The target is a CENP-V/GFA domain-containing protein from Paracoccaceae bacteria. Its binding site combines a polar pocket, built from serines and an arginine, with a rim of aromatic and aliphatic side chains and a proline-rich C-terminal tail.

Target sequence: MTADRTGHCLCGGVQIAVATVSHEIGACHCEMCRRWTGSAFVTMMVPEAAMTVTGAEHVKAYASSAWAERCFCGSCGSTLWYRLTGPGMPRDYYMAAGLLDDLSGIRLAHEIYIDRKPDAWSFAGPTHQMTEAEFLATLPASPEE

The starting design is a 63-residue minibinder: NEEFERLLSRYRRWREYRRELIAKFPPALGSEEAAGAIVAKVERAERKMRELMRRMREVLAAQ

A model of the two together, with the target as the first chain:
Amino acid sequence: MTADRTGHCLCGGVQIAVATVSHEIGACHCEMCRRWTGSAFVTMMVPEAAMTVTGAEHVKAYASSAWAERCFCGSCGSTLWYRLTGPGMPRDYYMAAGLLDDLSGIRLAHEIYIDRKPDAWSFAGPTHQMTEAEFLATLPASPEE
Amino acid sequence: NEEFERLLSRYRRWREYRRELIAKFPPALGSEEAAGAIVAKVERAERKMRELMRRMREVLAAQ
């Protein structure tokens, strides 16, 4: 795989190489992301086939729900990514954008759960913003409801 | 038989709904809570499909 960008955790024990498909990143304001990162979780979505991890023995996973895990460096505590764990679910990485060595050309384009963002801070715009209700309204109706 | 056909039709509708939900994991959403809402609906659809499959087997066994 030819890497477009590289990155690492604070101590360098976990290294990443990413074949980036998009120059856009997103932010999640939900409570889990806030407690985990200390603010908003700013992520780049990386397809599983586009990500190479070196130092995987340092990666620790916390099962934050029945359907997802949040991974961090076991040596330095750096937030790495979250992934779905359910059967048949995509295994794409939602990685911390801050791991990247070079963020040039990357734009924060989307914010989800904006209704849960505290008034204490805001990202400079413009971004496409969704509340929880707006996201849920995009889901298809069940066949029997 | 007519009952079997009705159950199969319902099963197919739940299967298509599940497919549509899975397609809602867009690259730009990096939210575990948003993904969880989709997962909960997928799990419900899977339960419905299993129930309909069981009922279809019962219809066949009663022949």

The binder has two helices joined by a short loop. Its first helix lies along the target's tail, from P140 to P143, while the start of its second helix meets the pocket formed by target S64, S65 and R70. Each mutant carries one or more swaps and is made from, and compared with, the best design so far. All structures, and all verdicts on whether binding rises, falls or holds steady, are computed rather than measured.

We begin with L29G, in the binder's loop, which scores about the same as the starting design. Leucine rests against target F135, whereas glycine only grazes a patch that includes target G26, A27, T43 and I112. Removing a hydrophobic contact at no apparent cost suggests that the leucine adds little, or that a more flexible loop compensates. The swap is not kept.

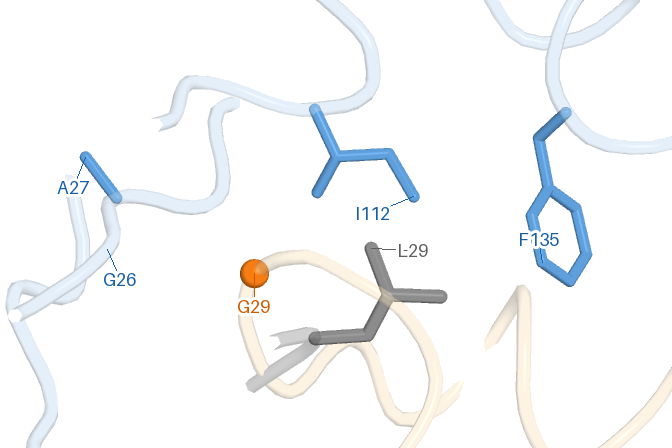
Binder swap L29G, with the old side chain in gray, the new residue in orange, and target G26, A27, I112 and F135 in blue. These views use one predicted model apiece and draw its polar contacts as dashes; the text follows the consensus of the predictions, so the two can differ.

Pairing L29G with E33Y gives a mutant that is superior by the score. Near the start of the second helix, binder E33 touches target C30 and Y113 and forms a salt bridge with target R116. Tyrosine gives up the bridge, keeps the other contacts and adds target M32, while the backbone of binder G29 now hydrogen-bonds to target T43. An aromatic ring plausibly suits these sulfur-containing and aromatic neighbors. Since L29G alone is neutral, the gain seems to need the tyrosine, perhaps with help from the glycine. Both swaps are carried forward.

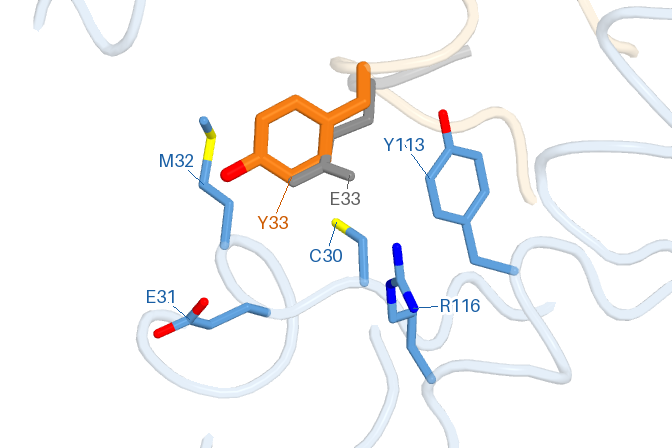
Binder swap E33Y among target C30, E31, M32, Y113 and R116.

Next come L21W in the first helix and G30M in the loop, and by the score the pair is inferior. Tryptophan keeps the leucine's contact with target P140, hydrogen-bonds to that residue's backbone and reaches target L139. Methionine lies against target Y82 and Y94, but the backbone hydrogen bonds from binder positions 30 and 31 to target Y82 disappear. The added bulk may unseat the loop, though either swap could be responsible.

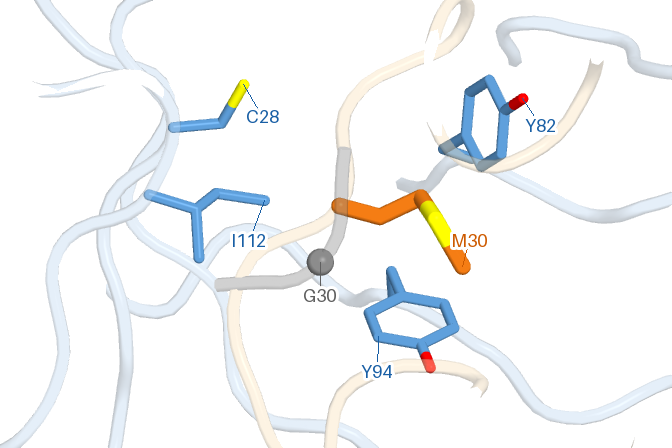
Binder swap G30M beside target C28, Y82, Y94 and I112.

The mutant with Y17L and V39I is far inferior by the score. Binder Y17 stretches along the target's tail from P140 to P143, and leucine covers less of it, missing A141. In the second helix, isoleucine meets target W67 and M89 just as valine does, but nearby binder V42 loses target M89, and binder G29 loses its bond to target T43. Aromatic rings stack well on prolines, so the missing tyrosine is a reasonable suspect, although the swaps are not tested separately.

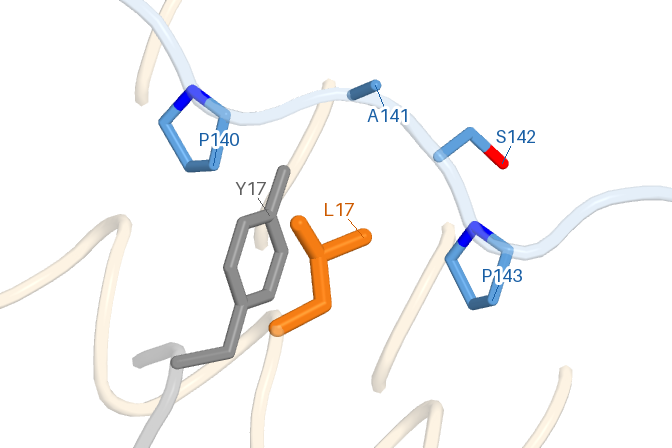
Binder swap Y17L along target P140, A141, S142 and P143.

Combining E20K with E32H proves inferior to the best design so far. The lysine, in the first helix, makes firmer contact with target P140. The larger change is in the pocket, where binder E32 hydrogen-bonds to target S64 and S65 and forms a salt bridge with target R70. Histidine still touches target M32 and W67 but makes none of those bonds. A mostly neutral ring is probably a poor substitute for a carboxylate facing hydroxyls and a positive charge.

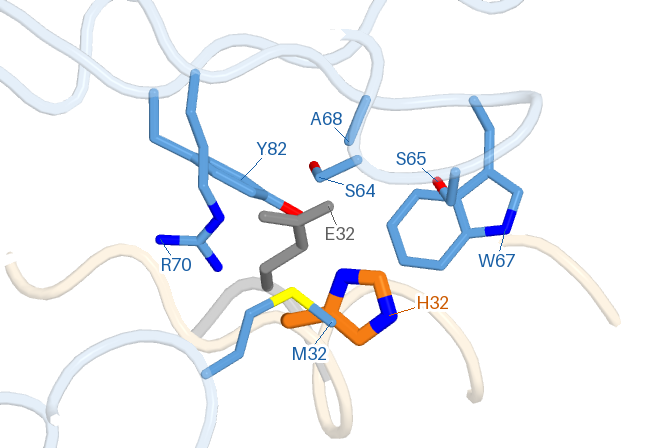
Binder swap E32H with target M32, S64, S65, W67 and R70.

A triple mutant, G29N, G30F and E32W, scores as far inferior. Before the swaps, the backbones of the two binder glycines hydrogen-bond to target T43 and Y82, and the glutamate occupies the polar pocket. Afterward, the binder cannot be placed reliably on the target, so there are no new contacts to read. Crowding the turn and removing the acid are both plausible causes.

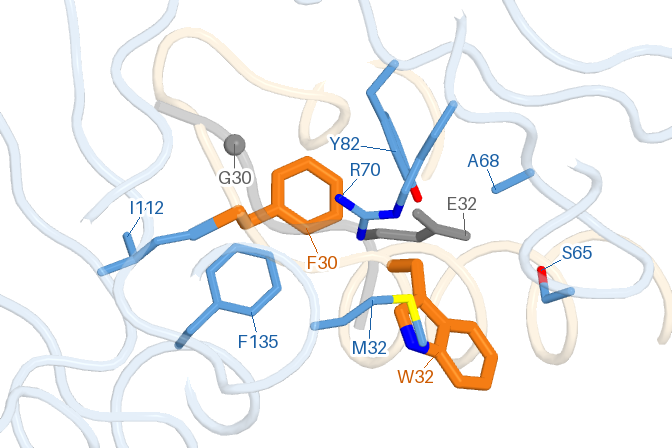
Binder swaps E32W and G30F near target M32, S65, R70, Y82, I112 and F135.

With R10E, A28T and E32L, the score again marks the mutant as greatly inferior. In the best design so far, binder R10 only brushes target E145, binder A28 sits against target I25, and binder E32 makes its network of polar bonds. The mutant has no dependable modelled arrangement. Leucine's side chain can form neither hydrogen bonds nor a salt bridge, which makes it a likely contributor, but three simultaneous swaps leave the blame unsettled.

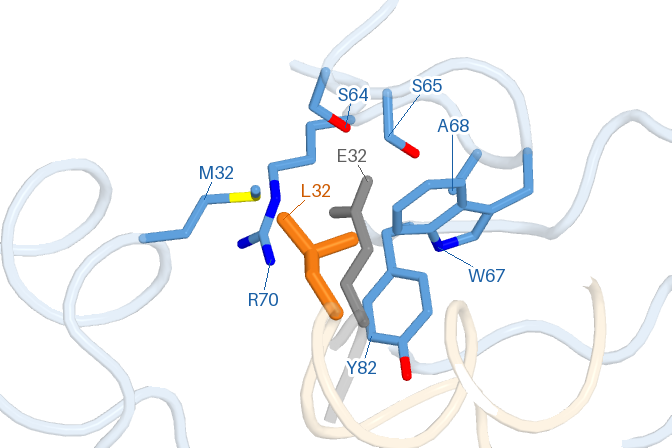
Binder swap E32L, overlaid on the earlier design's pose, with target M32, S64, S65, W67 and R70.

Y17S, Y33W and A34W together are far inferior by the score. Here too, the position of the binder is too uncertain to interpret. Serine removes the ring that lies along the target's tail, and the tryptophans enlarge two adjacent interface residues. Binder Y33 normally meets target C30, M32 and Y113, while binder A34 touches target F135 and bonds through its backbone to target Y113. Such a close approach may leave no room for an indole.

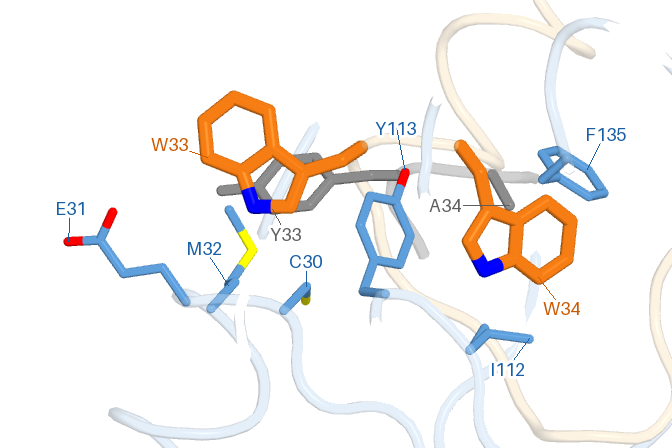
Binder swaps A34W and Y33W among target C30, M32, I112, Y113 and F135.

The single swap R13K, in the first helix, leaves the score essentially level. Arginine and lysine both lean on target P143, and either can offer a long aliphatic stem ending in a positive charge. Elsewhere, binder R10 and K48 gain salt bridges to target E144, while binder S31 loses its backbone bond to target Y82. These shifts bring no net advantage, and the arginine stays.

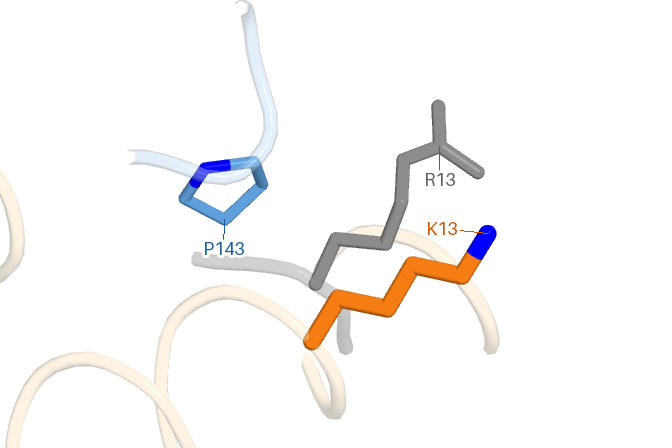
Binder swap R13K next to target P143.

In the second helix, V39D with K41R yields an inferior score. The partners do not change: binder position 39 still meets target W67 and M89, and binder position 41 still meets target L139. The contacts alone therefore do not explain the result. One chemical reading is that aspartate pays a price for shedding water beside nonpolar groups that suit valine well.

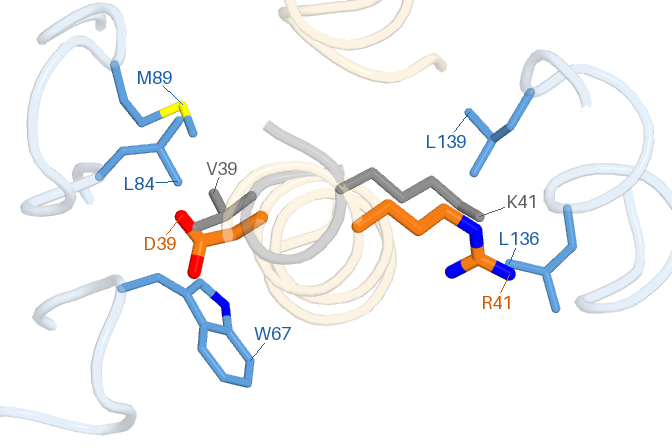
Binder swaps V39D and K41R with target W67, L84, M89, L136 and L139.

Another mutant joins E20D to E32H and comes out inferior by the score. Aspartate settles against target P140, which the glutamate only skims. Histidine once more touches target M32 and W67 without bonding to target S64, S65 or R70. The outcome is the same whether binder position 20 is positive or negative, which points toward the shared histidine as the cause.

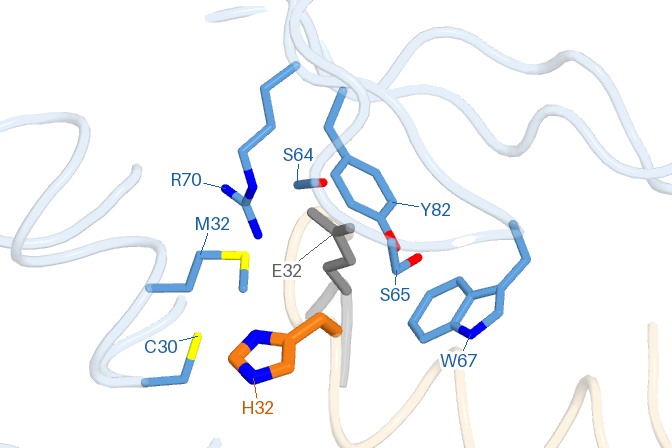
Binder swap E32H amid target C30, M32, S64, S65, W67, R70 and Y82.

On its own, E32D is superior by the score. Aspartate keeps the glutamate's hydrogen bonds to target S64 and S65, its salt bridge with target R70 and its backbone bond to target W67. It also bonds to the backbone of target S65, while no longer nestling against target W67, A68 and Y82. The same charge on a shorter, less flexible side chain appears to fit the serines more neatly. This mutant becomes the best design so far.

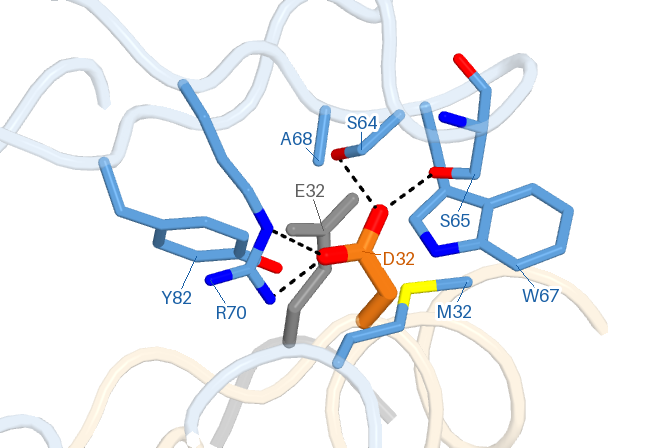
Binder swap E32D with target M32, S64, S65, W67, A68, R70 and Y82.

Farther along the second helix, E43R makes no appreciable difference to the score. The glutamate has no consistent partner on the target, whereas arginine reaches target P87 and hydrogen-bonds to its backbone. A bond at the edge of an interface competes with water and restrains a flexible side chain, which may be why this one earns so little. The swap is set aside.

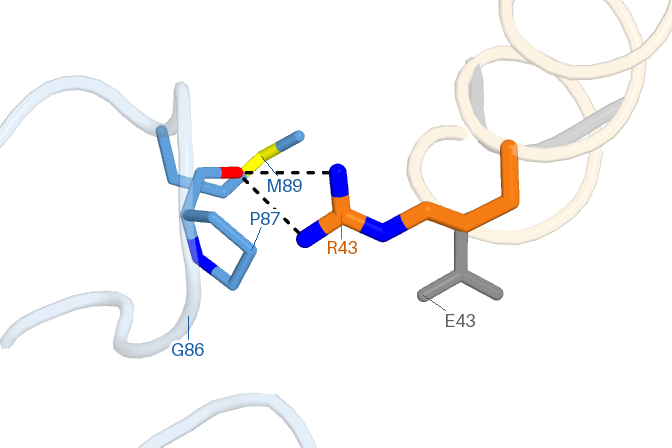
Binder swap E43R near target G86, P87 and M89.

By the score, D32W is far inferior to the best design so far. The aspartate's bonds to target S64, S65 and R70 give way to a complex whose geometry cannot be predicted with any assurance. Because this swap comes alone, the loss can be assigned to binder position 32. Tryptophan is presumably both too large for the pocket and unable to satisfy its polar groups.

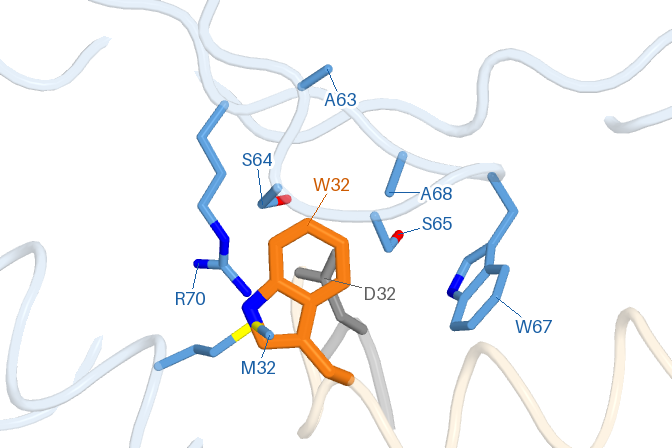
Binder swap D32W, overlaid on the earlier design's pose, with target M32, S64, S65, W67 and R70.

Reversing a charge in the first helix with R10E gives a comparable score. Binder R10 forms a salt bridge with target E144 in the best design so far, and glutamate finds no lasting contact. Binder K48 picks up target E144 instead, possibly making up the difference. The swap is not adopted, but its neutrality suggests that it was not the main problem when combined with A28T and E32L.

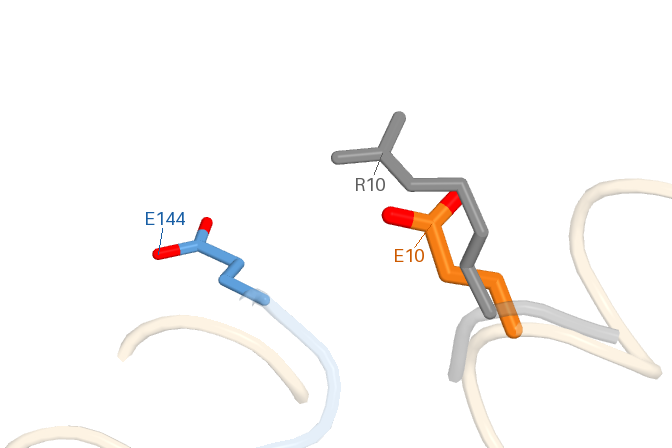
Binder swap R10E and target E144.

The combination of F4Y, P27A and E43R is superior by the score. Binder position 4 has no regular target contact as either residue. At the end of the first helix, binder P27 touches target H110, while its alanine replacement meets target F135, as binder A28 now does too. Binder P26 gives up its contacts with target Y94, I112 and F135, and binder R43 bonds to the backbone of target P87. Removing a proline may let the turn settle differently, but although E43R alone is neutral, no mutant isolates the source of the gain. All three swaps are kept.

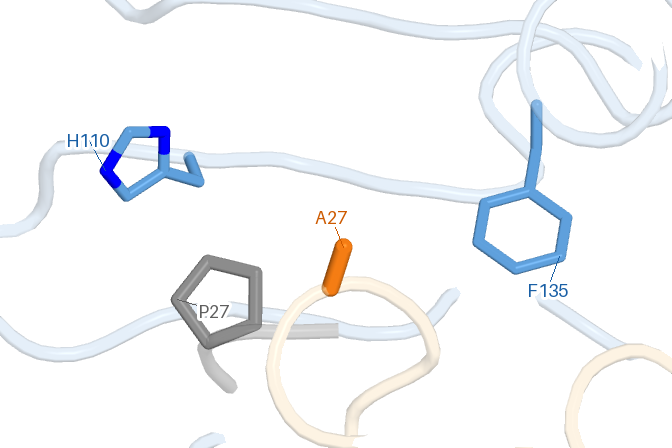
Binder swap P27A with target H110 and F135.

Making R13M, L21I and D32E together produces a far inferior score. Methionine lies against target P143 and E144, where arginine makes only glancing contact with P143, and isoleucine keeps the leucine's contact with target P140. Glutamate retains the pocket's polar bonds and touches more of its walls. However, binder G30 loses a backbone bond to target R70, and binder A27 leaves target F135. The longer acid may displace the turn, consistent with the earlier preference for aspartate, but the contacts do not clearly account for so large a drop, and the other swaps may contribute.

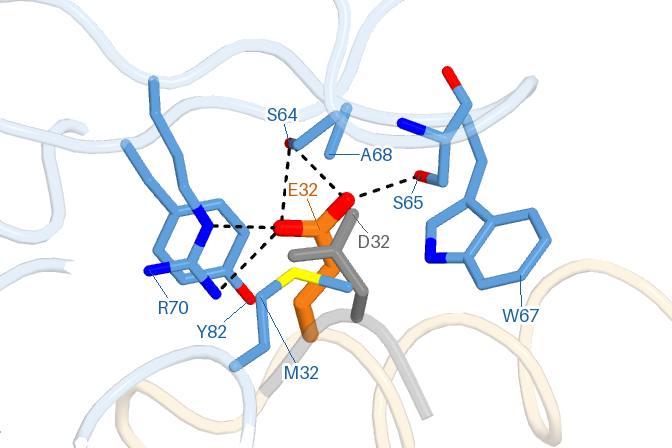
Binder swap D32E among target M32, S64, S65, W67, A68, R70 and Y82.

Tested alone, K41R scores on a par with the best design so far. Both side chains rest on target L139, probably through their aliphatic stems, although binder A27 loses touch with target F135 in the mutant. The lysine stays. This result also makes V39D the likelier cause of the loss when those two swaps came together.

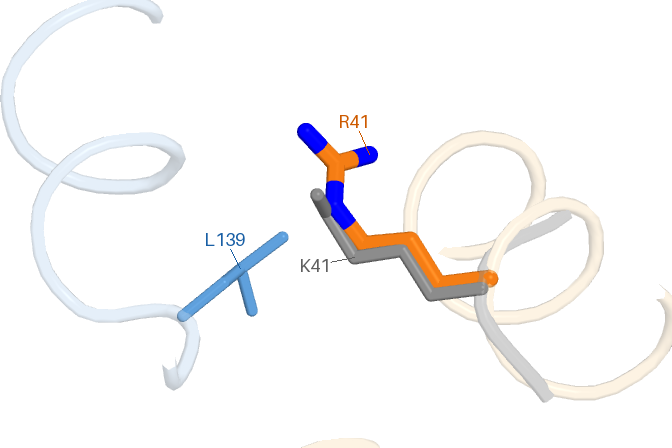
Binder swap K41R beside target L139.

The best design overall carries F4Y, P27A, L29G, E32D, E33Y and E43R. It is far superior to the starting design by the score, and its interface is predicted with confidence.

Final sequence: NEEYERLLSRYRRWREYRRELIAKFPAAGGSDYAAGAIVAKVRRAERKMRELMRRMREVLAAQ

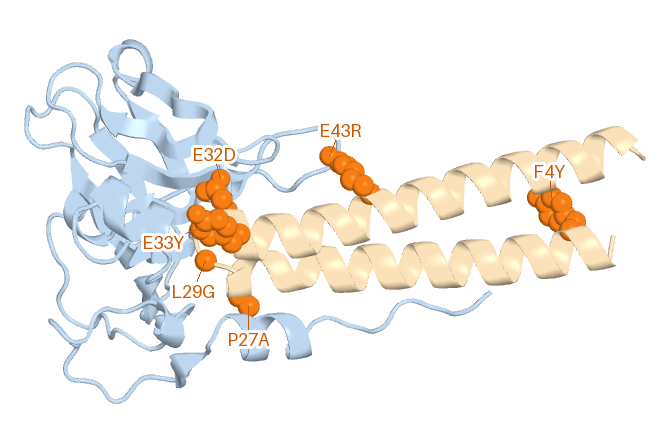
The final complex, with the target in pale blue, the binder in pale orange and the side chains that differ from the start as orange spheres.

For this target, the predictions favor above all an acid at binder position 32, facing target S64, S65 and R70. Aspartate is preferred to glutamate, and every mutant with histidine, leucine or tryptophan there fares worse. Next to it, they favor tyrosine at binder position 33 against target C30, M32 and Y113. The surrounding turn does best with small residues, namely alanine at binder positions 27, 28 and 34 near target F135 and glycine at 29 and 30, although most of that evidence comes from combined swaps.

Away from the pocket, the modelled interface rests on aromatic and aliphatic side chains: binder Y17 and L21 on the target's proline-rich tail, binder F25 on target L84, M89 and P90, and binder I38, V39 and V42 across target F135, L139, W67 and M89. The peripheral binder positions 10, 13, 41 and 43 tolerate the charged replacements tried singly, with little change in predicted binding. The predictions argue against losing the pocket's acid and, more tentatively, against putting bulky residues in the turn, removing the ring at binder position 17 or placing a charge at binder position 39.